Scientist: This site on an Fe-S-oxidoreductase from Bacteroidota mixes acidic side chains, arginines and aromatic rings. How does a nanobody satisfy both kinds of charge while covering the nonpolar surface?

The target is: MDLYADWQKNAKSKYKENQTFLKRLKKVKKGKQIDQIVNNADEDAFDKFDCLTCANCCKTISPVVTATDVKRIAKHFRMKETEVISEYMRVDSDGDYVMNRQPCPFLGADNYCSIYEARPKACREYPLTQNQGFNQRPALHARNTLTCPVVFHVVKELKDKL

The starting nanobody is: EVQLQASGGGLVQAGGSLRLSCAASRSSSSIRYWGWYRQAPGKQRELVASIFRSGYTRYPDSVKGRFAISRDNAENTVYLQMNSLKPEDTAVYYCNTDYRHSKEFWGQGTQVTVSS

Colleague: Every structure here is predicted, and every binding verdict is computed from those structures rather than measured. Numbering is sequential along each chain, without an antibody scheme.

Scientist: Binder Arg26, in CDR1, forms a salt bridge with target Glu43. Is the p.Arg26His mutant a stronger binder?

Colleague: No, it is predicted to bind about as well. Histidine finds no lasting contact, so the bridge seems dispensable. The starting design remains the running best.

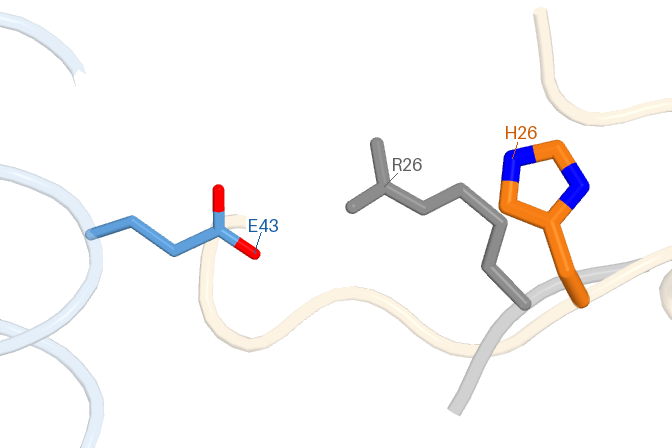
The p.Arg26His site beside target Glu43, with the old side chain gray, the new one orange and target residues blue. These views use one predicted model apiece and draw its polar contacts as dashes; the text goes by what most predictions agree on, which may be fewer bonds.

Scientist: Binder Ser50, in CDR2, hydrogen-bonds to target Glu117. Judge p.Ser50Leu: does binding drop?

Colleague: Yes, predicted binding drops sharply. No reliable binding arrangement emerges, perhaps because leucine is too bulky and nonpolar beside that carboxylate.

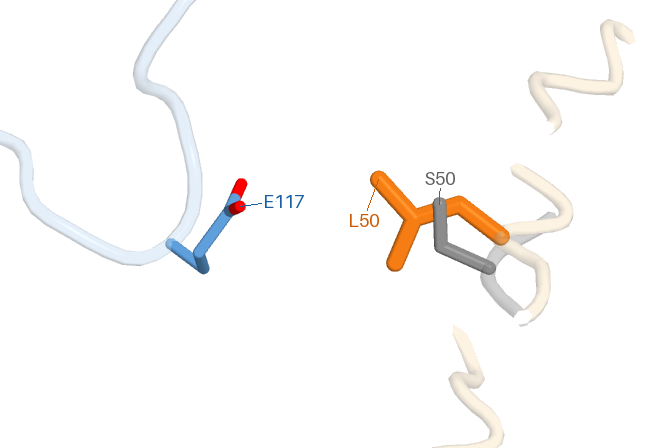
The p.Ser50Leu site with target Glu117.

Scientist: Binder Asp98, in CDR3, touches and hydrogen-bonds to target Tyr116 and pairs with Arg119. Does p.Asp98Glu enhance affinity over the running best?

Colleague: Yes, modelled affinity is enhanced, and the substitution is kept. Those contacts persist, while binder Arg100, His101 and Ser102 gain contacts with target Asn39, Thr129 and Arg119, respectively. The extra methylene may let the loop settle without sacrificing the charge pair.

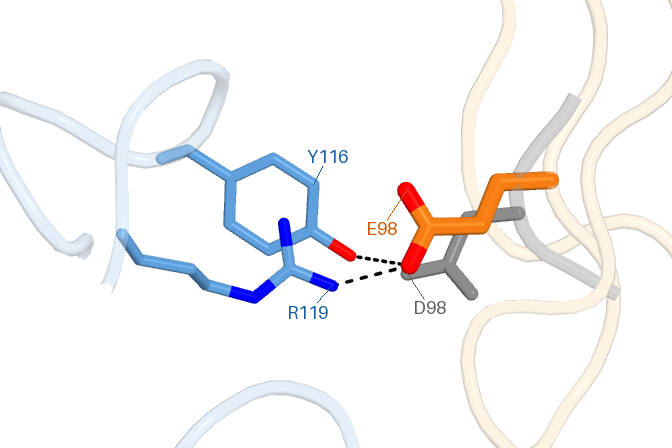
The p.Asp98Glu site with target Tyr116 and Arg119.

Scientist: Binder Tyr56, in CDR2, lies against target Asp110 and Tyr112, hydrogen-bonding to the aspartate. What is the expected affinity change for p.Tyr56His?

Colleague: A predicted increase, so it carries forward. Histidine keeps those contacts, and binder Arg58 gains a hydrogen bond to the target's Tyr112 backbone, although binder Arg100 loses its bridge to target Glu43. The smaller ring may give its neighbor room.

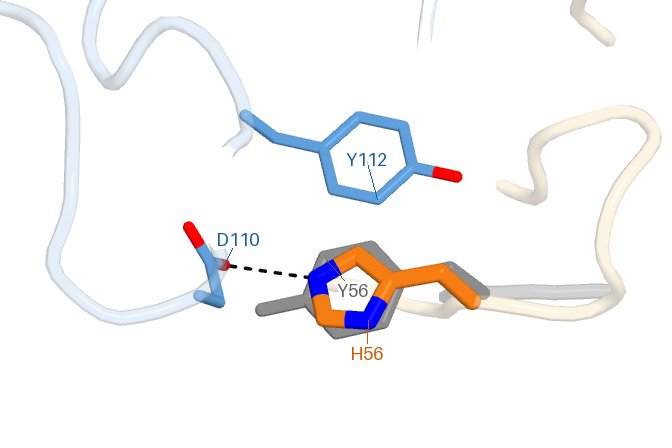
The p.Tyr56His site with target Asp110 and Tyr112.

Scientist: Binder Arg53, in CDR2, hydrogen-bonds to the target backbone at Phe46 and Asp47 and rests against Asp50. Is p.Arg53Ser harmful or helpful to the complex?

Colleague: Harmful, in the prediction. Serine hydrogen-bonds to target Asp50, and binder Ser29 to target Asp47, but both backbone bonds disappear. They probably require arginine's reach.

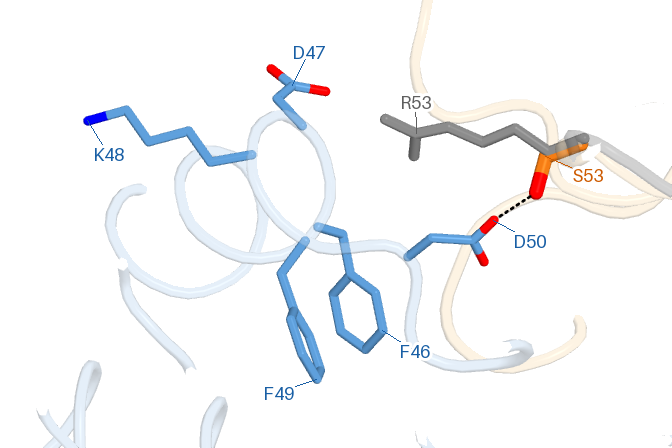
The p.Arg53Ser site with target Phe46, Asp47 and Asp50.

Scientist: Binder Ser102, in CDR3, touches target Arg124 and hydrogen-bonds to its backbone and to Arg119. Is p.Ser102Val a stronger binder?

Colleague: No, it is predicted to be weaker. Valine contacts target Arg124 and Glu125 but makes neither hydrogen bond, and new salt bridges elsewhere don't compensate. Its branching may hold the loop off the target backbone.

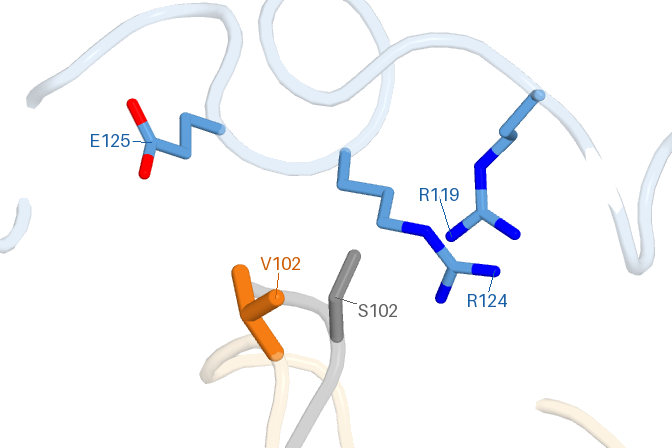
The p.Ser102Val site with target Arg119, Arg124 and Glu125.

Scientist: Binder Phe52, in CDR2, nestles against target Leu52, Tyr112 and Tyr116. Does binding drop with p.Phe52Tyr?

Colleague: Yes, computed binding drops steeply. Tyrosine touches the same residues, so those contacts don't explain it. Burying a hydroxyl may be costly, and binder Arg53 and His101 lose interactions elsewhere.

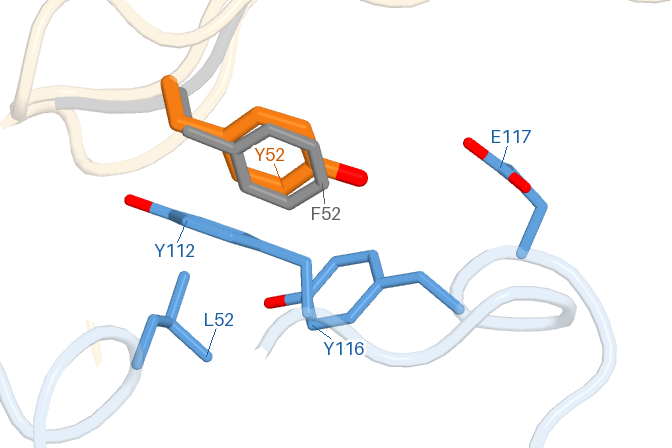
The p.Phe52Tyr site with target Leu52, Tyr112 and Tyr116.

Scientist: Binder Glu98 holds target Tyr116 through packing and a hydrogen bond, and Arg119 through a salt bridge. Does p.Glu98Tyr enhance affinity?

Colleague: No, predicted affinity is greatly diminished. The ring still meets Tyr116, but both polar links vanish. New hydrogen bonds elsewhere apparently cannot replace a carboxylate facing arginine.

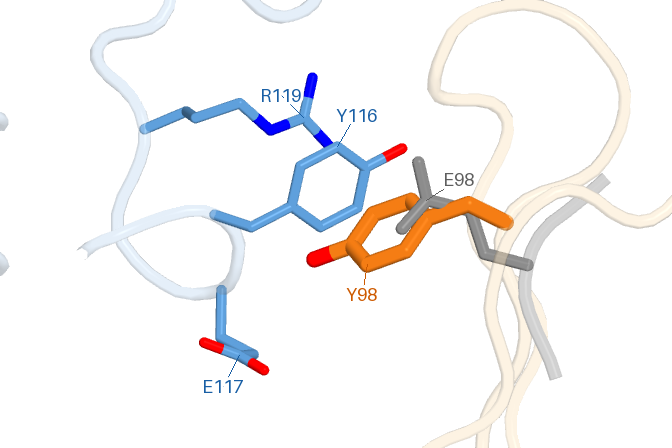
The p.Glu98Tyr site with target Tyr116, Glu117 and Arg119.

Scientist: What change is expected from p.Glu98Gln, which puts an amide in place of that acid contacting target Tyr116 and Arg119?

Colleague: A large decrease in predicted affinity. Glutamine hydrogen-bonds to Arg119 but loses the salt bridge and the Tyr116 contacts. Since it is nearly glutamate's shape, charge is probably what matters.

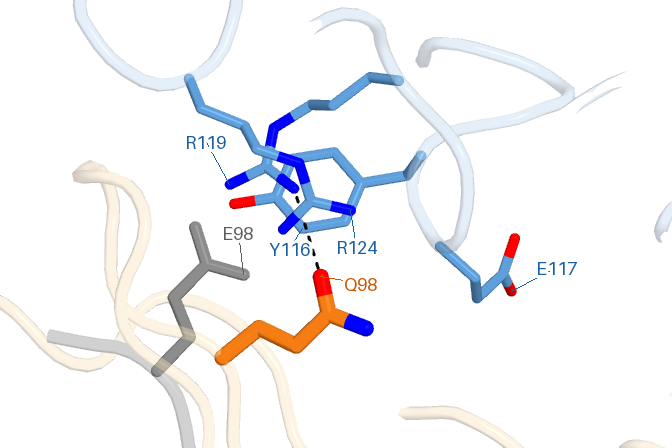
The p.Glu98Gln site with target Tyr116, Arg119 and Arg124.

Scientist: Binder Ser54, in CDR2, hydrogen-bonds to target Tyr112. Is p.Ser54Tyr harmful or helpful?

Colleague: Very harmful, as modelled. Tyrosine gives up that bond and leans on target Asp50, while binder Arg53 leaves Asp50 and bridges to target Asp47. Binder Ser102 also loses its bond to target Arg119. The large ring may displace its neighbors.

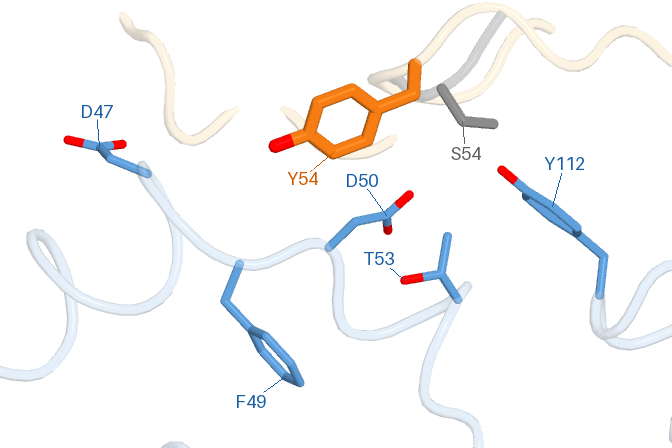
The p.Ser54Tyr site with target Asp47, Asp50 and Tyr112.

Scientist: Binder Tyr99, in CDR3, has no persistent target contact. Is p.Tyr99Gly a stronger binder?

Colleague: No, it is expected to bind about as well, so tyrosine stays. Glycine makes no lasting contact either, though binder Glu104 gains a bridge to target Arg124. The ring seems to contribute little.

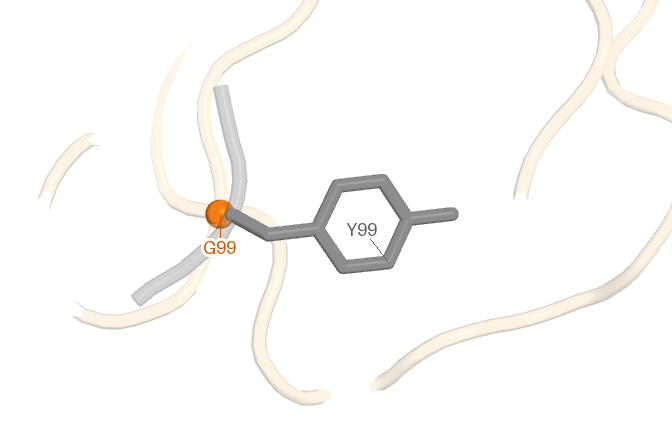
The p.Tyr99Gly site, with no target residue close enough to draw.

Scientist: In the running best, binder Ser50 only grazes target Glu117. Judge p.Ser50Trp: does binding drop?

Colleague: Yes, predicted binding falls a long way. As with leucine, the nanobody cannot be placed with confidence. Even a lightly contacting residue may occupy a space too tight for anything large.

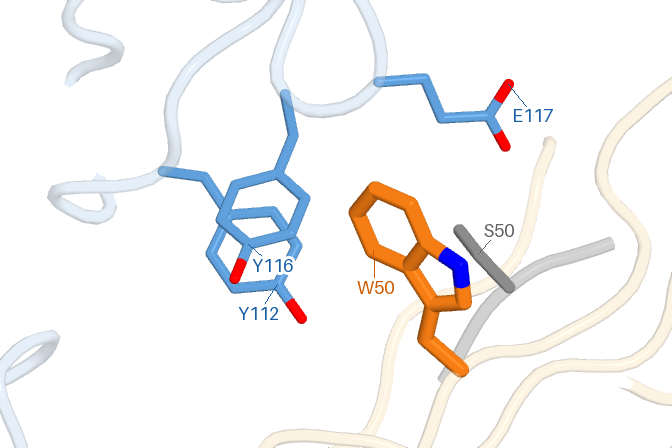
The p.Ser50Trp site with target Tyr112, Tyr116 and Glu117.

Scientist: Returning to binder Phe52, against target Leu52, Tyr112 and Tyr116, does p.Phe52Leu enhance affinity?

Colleague: No, computed affinity is much diminished. Leucine reaches both tyrosines but misses target Leu52, and binder Tyr33 loses its hydrogen bond to target Glu117. Hydrophobicity alone seems insufficient without the ring's shape.

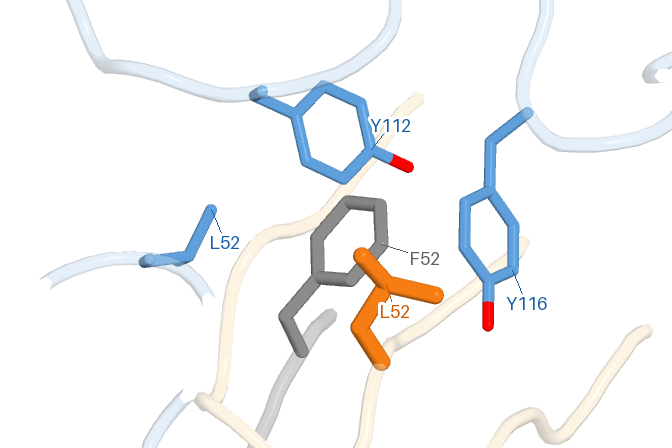
The p.Phe52Leu site with target Leu52, Tyr112 and Tyr116.

Scientist: Binder Ser102 still bonds to target Arg119 and the Arg124 backbone. What affinity change is expected for p.Ser102Gly?

Colleague: A predicted increase, making this mutant the running best. Glycine forms a backbone-to-backbone hydrogen bond with Arg124, and binder Ser29 and Ser30 gain bonds to target Asp47. Both glycine and valine lose the Arg119 bond, so a close backbone approach probably distinguishes them.

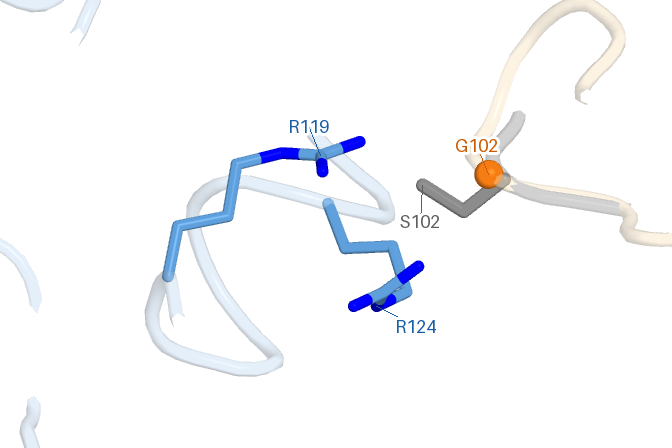
The p.Ser102Gly site with target Arg119 and Arg124.

Scientist: With that glycine in place, binder Phe52 still touches target Leu52, Tyr112 and Tyr116. Is p.Phe52Leu harmful or helpful now?

Colleague: It is again predicted to be very harmful. Contact with target Leu52 disappears, and binder Arg32 loses its bond to target Tyr116. The secondary losses differ between backgrounds, which suggests the missing ring is the common cause.

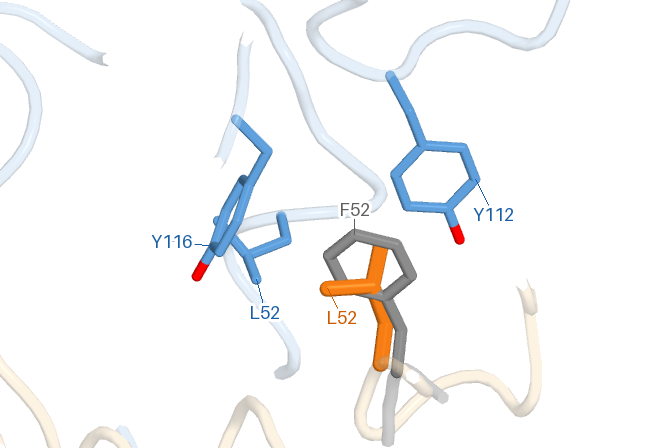
The p.Phe52Leu site with target Leu52, Tyr112 and Tyr116.

Scientist: Binder Ser29, in CDR1, touches and hydrogen-bonds to target Asp47. Is p.Ser29Asp a stronger binder?

Colleague: No, modelled binding is about the same, so serine stays. Aspartate merely brushes Asp47. The loop may have enough freedom to keep the like charges apart.

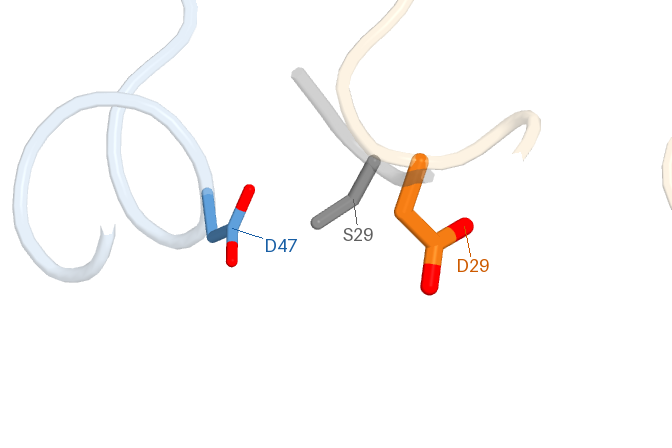
The p.Ser29Asp site with target Asp47.

Scientist: Next door, binder Ser30 hydrogen-bonds to target Asp47 through both backbone and side chain. Does binding drop with p.Ser30Asn?

Colleague: No, predicted binding holds steady, and the running best is unchanged. Asparagine bonds to the target's Glu43 backbone instead, apparently an even trade.

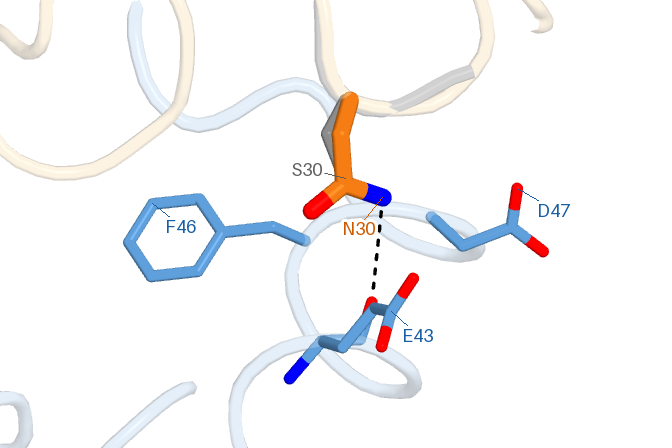
The p.Ser30Asn site with target Glu43, Phe46 and Asp47.

Scientist: Binder Arg100, in CDR3, lies along target Asp42, Glu43 and Phe46, bridging to Asp42 and hydrogen-bonding to Asn39. Does p.Arg100Lys enhance affinity?

Colleague: No, predicted affinity is comparable, so arginine stays. Lysine bridges to both acids and still touches Phe46, but the Asn39 bond goes, as do binder Ser30's bonds to target Asp47. Either long cation seems to suit this acidic patch.

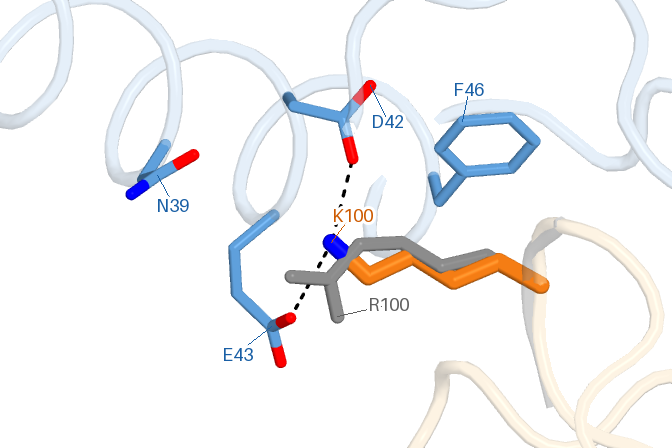
The p.Arg100Lys site with target Asn39, Asp42, Glu43 and Phe46.

Scientist: Which design is best overall?

Colleague: The one carrying p.Asp98Glu, p.Tyr56His and p.Ser102Gly. It is predicted to bind far better than the start, with a confidently modelled interface.

Its sequence is: EVQLQASGGGLVQAGGSLRLSCAASRSSSSIRYWGWYRQAPGKQRELVASIFRSGHTRYPDSVKGRFAISRDNAENTVYLQMNSLKPEDTAVYYCNTEYRHGKEFWGQGTQVTVSS

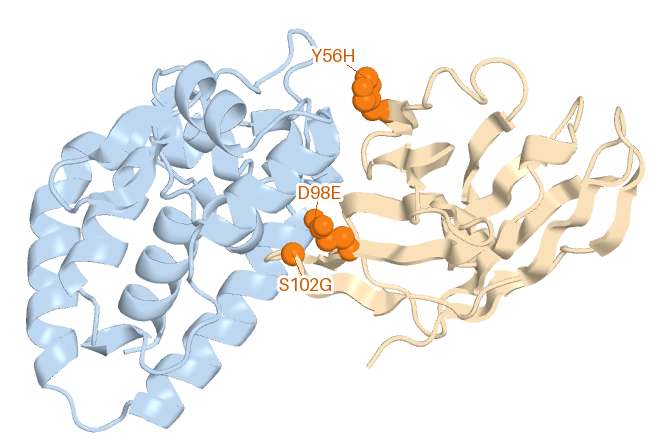
The whole final complex, with the target pale blue, the binder pale orange and side chains that differ from the start as orange spheres.

Scientist: What does this target want from a binder?

Colleague: The predictions favor phenylalanine at binder position 52, covering target Leu52, Tyr112 and Tyr116, and a negative charge at binder 98, preferably glutamate, which ends up paired with target Arg119 and Arg124. Around those anchors, they favor binder Arg53 reaching the target backbone, His56 beside target Asp110, and Gly102 against the target's Arg124 backbone.

Binder positions 26, 29, 30 and 99 tolerate the substitutions tried, and 100 accepts arginine or lysine. The predictions argue against bulk in place of binder Ser50 or Ser54, valine at 102, shortening Arg53 to serine, neutralizing Glu98, and exchanging Phe52 even for tyrosine or leucine.